The target is S100 calcium binding protein, beta (neural), from Cichlidae.

Target sequence: MMTDLETSMATIIAVFQKYSEREGDKHKLKKGELKDLLHDELPDLMASVNDQAALDSLMESLDTDGDAECNFQEFMAFIATVTVCCHEFFKDEHE

Starting nanobody, numbered sequentially along the chain: QVQLQESGGGLVQAGGSLRLSCAASGNILDLLHMGWYRQAPGKEREFVAAILIFGPTKYADSVKGRFTISRDNAKNTVYLQMNSLKPEDTAVYYCASGGEEYWGQGTQVTVSS

All structures and effects on binding described here are computed predictions, with no experimental test behind them.

## Position 29

Changing the binder's leucine 29 to phenylalanine, in CDR1, gives a mutant far superior by the score. The starting nanobody has no reliable placement on the target, whereas Phe29 settles against target Leu58, Phe78, Thr81 and Val82. The broad ring probably anchors the loop on this largely hydrophobic helical surface. Phe29 is carried forward.

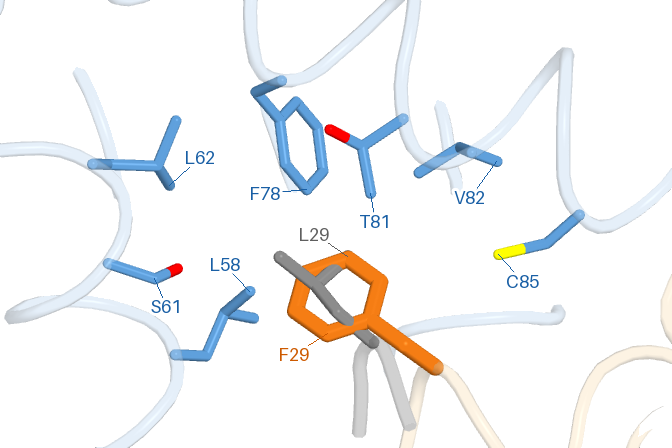
Leucine 29 to phenylalanine, with the old side chain gray, the new one orange, and target residues including Leu58, Phe78 and Val82 blue. These views use one predicted model apiece and draw its polar contacts as dashes; some don't hold up in repeat predictions, and the text doesn't count them.

## Positions 50 and 58

Alanine 50 to phenylalanine with lysine 58 to arginine, both in CDR2, is inferior by the score. Ala50 touches target Phe89, but Phe50 finds no lasting partner. Arg58 stays against Phe89 while losing the lysine's hydrogen bond to that residue's backbone and its contact with target His94. Either substitution could be responsible.

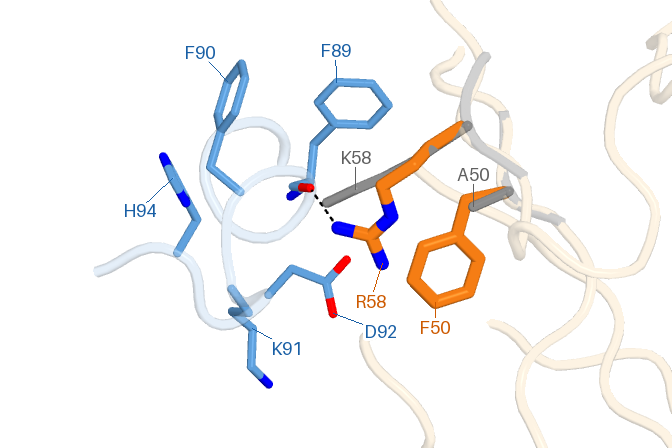
Alanine 50 to phenylalanine and lysine 58 to arginine, with target Phe89, Lys91 and His94.

## Position 50

By the score, alanine 50 to phenylalanine alone is also inferior. The ring reaches target His94 as well as Phe89, and binder His33 gains a hydrogen bond to the backbone of target Cys85. These added contacts do not explain the decline.

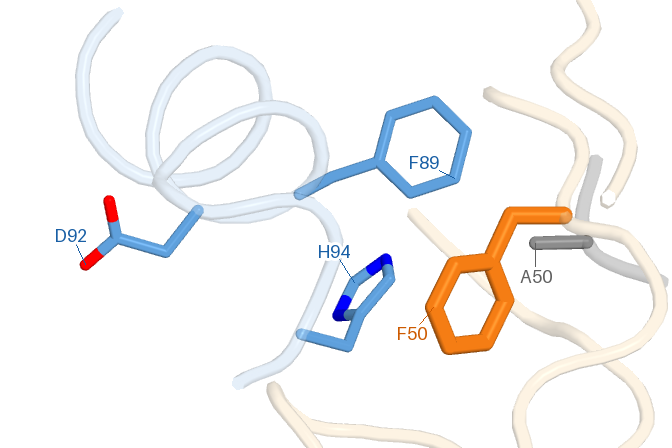
Alanine 50 to phenylalanine, with target Phe89, Asp92 and His94.

## Position 29 again

Substituting phenylalanine 29 to methionine leaves the design inferior by the score. Methionine keeps target Thr81 and Val82 but gives up Leu58 and Phe78, suggesting that a flexible hydrophobic chain covers this patch less well than a ring.

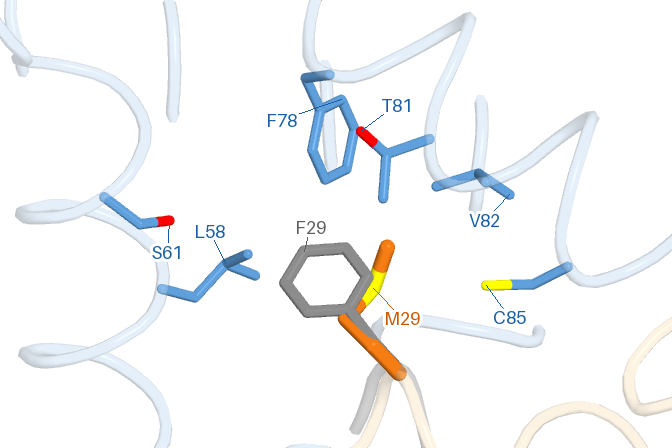
Phenylalanine 29 to methionine, with target Leu58, Phe78, Thr81 and Val82.

## Positions 28 and 53

The mutant combining isoleucine 28 to serine and isoleucine 53 to asparagine is far inferior by the score and cannot be placed reliably. In the best design so far, Ile28 grazes target Leu45, Ser48 and Val49, while Ile53 rests on Asp44 and Leu45. Making both polar may remove useful hydrophobic cover around Leu45.

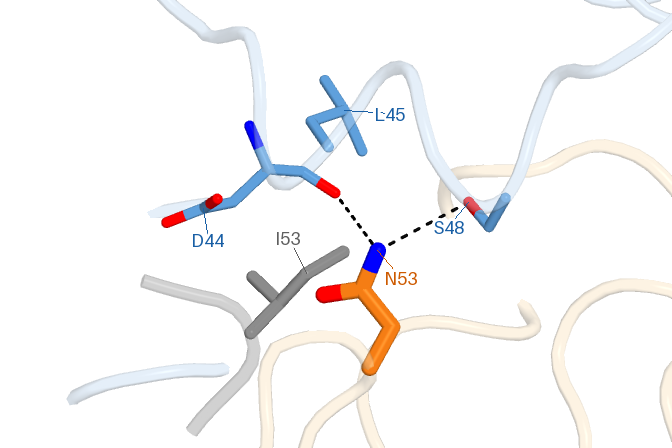
Isoleucine 53 to asparagine, with target Asp44, Leu45 and Ser48.

## Positions 51 and 54

Isoleucine 51 to aspartate plus phenylalanine 54 to leucine, in CDR2, proves far inferior by the score, leaving the binding mode uncertain. Ile51 only brushes target Phe89, but Phe54 lies against Leu42, Asp44, Val82 and Cys86. The new charge could disturb the loop, or leucine could underfill the ring's site.

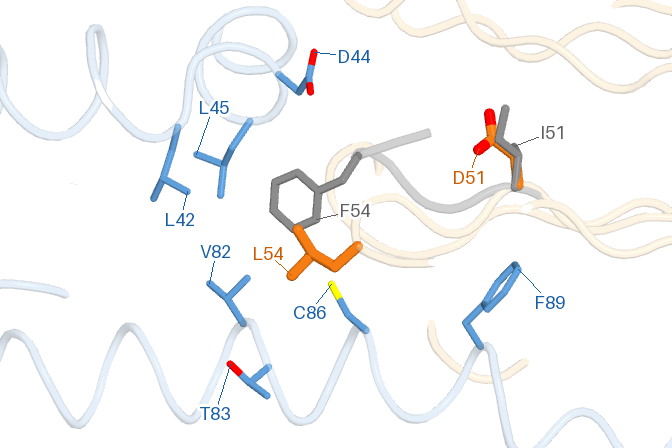
Isoleucine 51 to aspartate and phenylalanine 54 to leucine, overlaid on the earlier design's pose, with target Leu42, Val82, Cys86 and Phe89.

## Position 57

With threonine 57 to phenylalanine, the design is far inferior by the score. Thr57, in CDR2, makes only glancing contact with target Phe89, yet the mutant has no well-defined complex. The contacts offer no clear explanation.

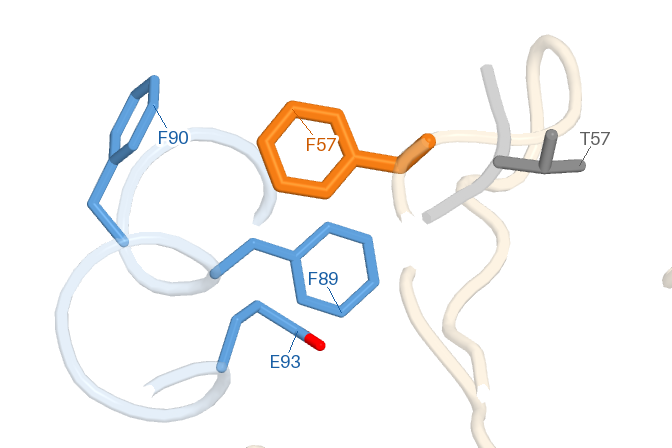
Threonine 57 to phenylalanine, with target Phe89, Phe90 and Glu93.

## Position 52

Leucine 52 to phenylalanine comes out inferior by the score. The ring retains target Cys86 and Phe89 and adds Cys85, but binder Phe29, Ala50 and Phe54 lose contact with target Val82, Phe89 and Cys86, respectively. Extra bulk here seems to displace other parts of the interface.

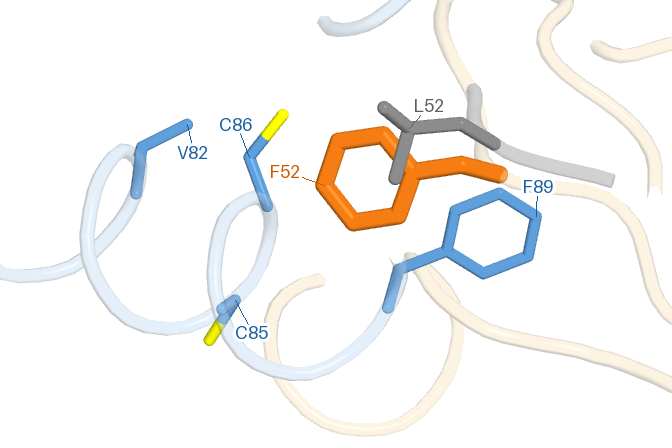
Leucine 52 to phenylalanine, with target Cys85, Cys86 and Phe89.

## Position 54

The score rates phenylalanine 54 to valine far inferior, and no dependable complex emerges. A short, branched side chain probably cannot bridge from target Leu42 and Asp44 to Val82 and Cys86 as the ring does.

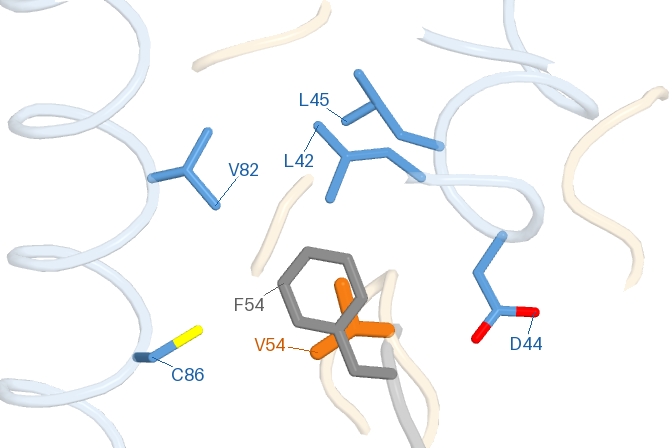
Phenylalanine 54 to valine, with target Leu42, Asp44, Val82 and Cys86.

## Positions 29 and 51

Phenylalanine 29 to tyrosine with isoleucine 51 to leucine is about level by the score and is not kept. Tyr29 preserves most of the ring's contacts, trading target Leu58 for packing and a hydrogen bond at Ser61. Leu51, like isoleucine, just skims target Phe89. Elsewhere, binder Arg71 gains a hydrogen bond to target Ser48 while binder Ile53 loses target Leu45, so gains and losses may cancel.

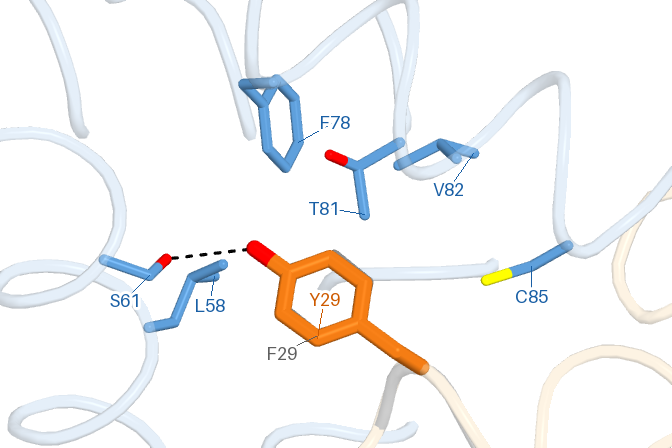
Phenylalanine 29 to tyrosine, with target Leu58, Ser61 and Phe78.

## Position 28

On its own, isoleucine 28 to serine is inferior by the score. The faint contacts with target Leu45, Ser48 and Val49 persist, but binder Asn76 loses a hydrogen bond to Ser48. The decline is milder than when Asn53 accompanies this substitution, implying that the asparagine adds harm of its own.

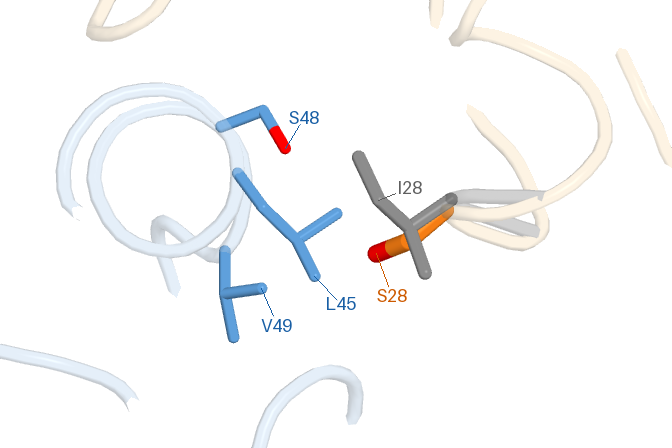
Isoleucine 28 to serine, with target Leu45, Ser48 and Val49.

## Positions 33 and 50

Together, histidine 33 to leucine and alanine 50 to phenylalanine are superior by the score, and both are carried forward. His33, in CDR1, and Ala50 each touch only target Phe89. Leu33 adds target Glu88, and Phe50 adds His94. Since Phe50 is unfavorable alongside His33, leucine makes the difference in this pairing, perhaps by forming a more continuous hydrophobic surface around Phe89. Leu33 is untested without Phe50.

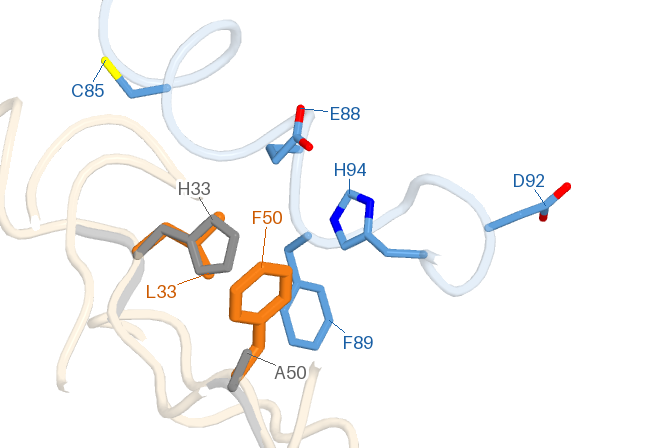
Histidine 33 to leucine and alanine 50 to phenylalanine, with target Glu88, Phe89 and His94.

## Positions 32 and 99

Leucine 32 to glutamine and glycine 99 to isoleucine yield a mutant far inferior by the score, with no trustworthy placement. Leu32, in CDR1, covers target Val82, Cys85 and Cys86, a surface likely to suit an amide poorly. Gly99 has no consistent target contact, though replacing it could reshape CDR3.

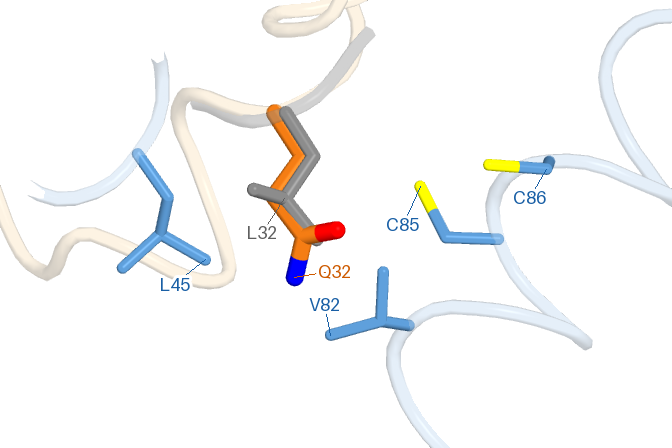
Leucine 32 to glutamine, with target Val82, Cys85 and Cys86.

## Positions 53 and 100

Pairing isoleucine 53 to glutamine with glutamate 100 to valine is far inferior by the score, and the complex becomes ill-defined. A polar residue again replaces the isoleucine lying on target Asp44 and Leu45. That is a plausible cause, but the CDR3 change may contribute, even though Glu100 scarcely reaches target His94.

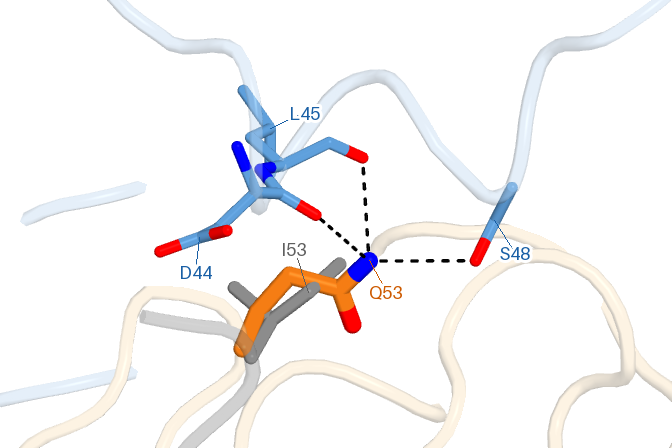
Isoleucine 53 to glutamine, with target Asp44, Leu45 and Ser48.

## Positions 33 and 54

Leucine 33 to isoleucine with phenylalanine 54 to arginine is, by the score, far inferior, and its placement is unresolved. Arginine would bring charge to where Phe54 meets target Val82 and Cys86, while isoleucine's branching could alter the fit against Glu88 and Phe89. The two effects cannot be separated.

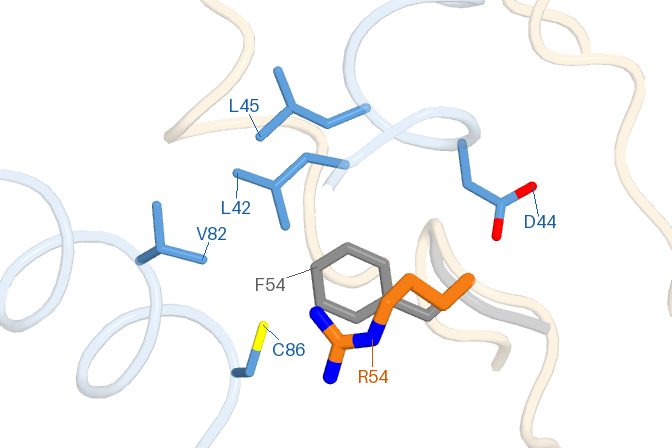
Phenylalanine 54 to arginine, overlaid on the earlier design's pose, with target Asp44, Val82 and Cys86.

## Positions 32 and 53

The mutant carrying leucine 32 to isoleucine and isoleucine 53 to valine is superior by the score and becomes the best design so far. Ile32 keeps target Val82 and Cys85 and exchanges Cys86 for Leu45. Val53 holds Leu45 but releases Asp44. Binder Ile28 now nestles against target Val49 and Leu58, while binder Asn73 and Asn76 lose hydrogen bonds to target Ser48. Better hydrophobic fit may outweigh those losses, though neither substitution can be credited alone.

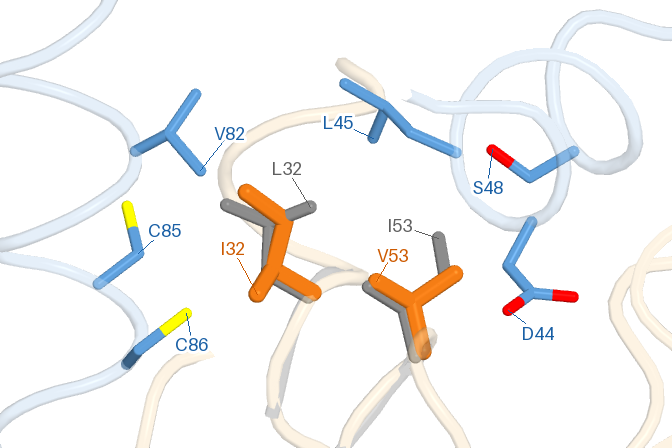
Leucine 32 to isoleucine and isoleucine 53 to valine, with target Leu45, Val82 and Cys85.

## Positions 32 and 50

Isoleucine 32 to threonine plus phenylalanine 50 to tryptophan is far inferior by the score. Thr32 retains target Cys85 but loses Leu45 and Val82, whereas Trp50 adds Glu88 to the existing contacts with Phe89 and His94. Lost hydrophobic packing at position 32 is a likely cause, although tryptophan's bulk may also matter.

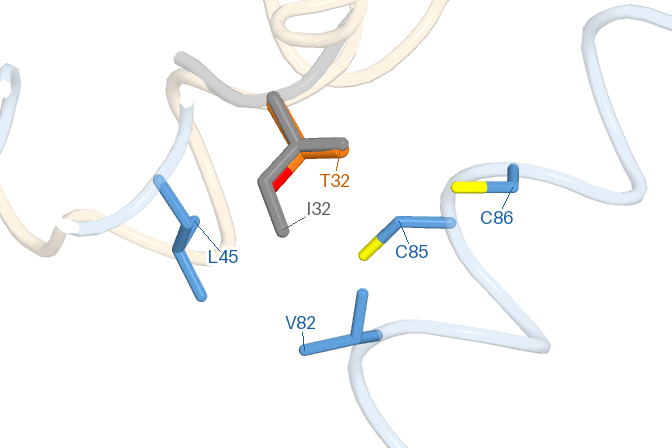
Isoleucine 32 to threonine, with target Leu45, Val82 and Cys85.

## What the predictions favor

The overall best design carries Phe29, Ile32, Leu33, Phe50 and Val53. It is far superior to the start by the score, and its interface is confidently predicted.

Final sequence: QVQLQESGGGLVQAGGSLRLSCAASGNIFDLILMGWYRQAPGKEREFVAFILVFGPTKYADSVKGRFTISRDNAKNTVYLQMNSLKPEDTAVYYCASGGEEYWGQGTQVTVSS

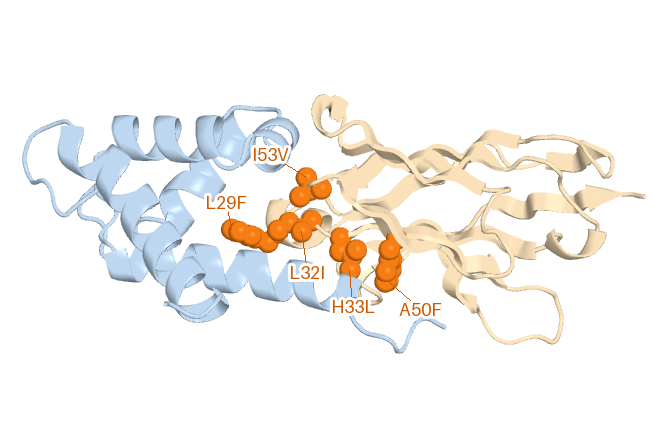
The final complex, with the target pale blue, the binder pale orange and side chains that differ from the start as orange spheres.

The predictions favor a hydrophobic face built from CDR1 and CDR2. Position 29 prefers an aromatic ring against target Phe78, Thr81 and Val82, and position 54 prefers phenylalanine against Leu42, Val82 and Cys86. Aliphatic side chains suit positions 32 and 53 around target Leu45, and position 28 beside Val49 and Leu58.

Binder Leu33, Phe50, Leu52, Pro56 and Lys58 surround target Phe89, with Phe50 favored only in the company of Leu33. Lys58 also hydrogen-bonds to the target backbone at Phe89 and Lys91. The binder's framework contributes too: Phe47 meets target His94, and Asn73, Ala74 and Asn76 form hydrogen bonds with target Asp44, Asn50 and Ser48, respectively.

The models argue against serine at 28, methionine at 29, a smaller residue at 54 and phenylalanine at 52 or 57. Polar or charged residues at 32, 51, 53 and 54 also look unfavorable, though that evidence comes from paired substitutions. Added contacts alone do not ensure better predicted binding, which seems to depend on how well neighboring side chains fit together.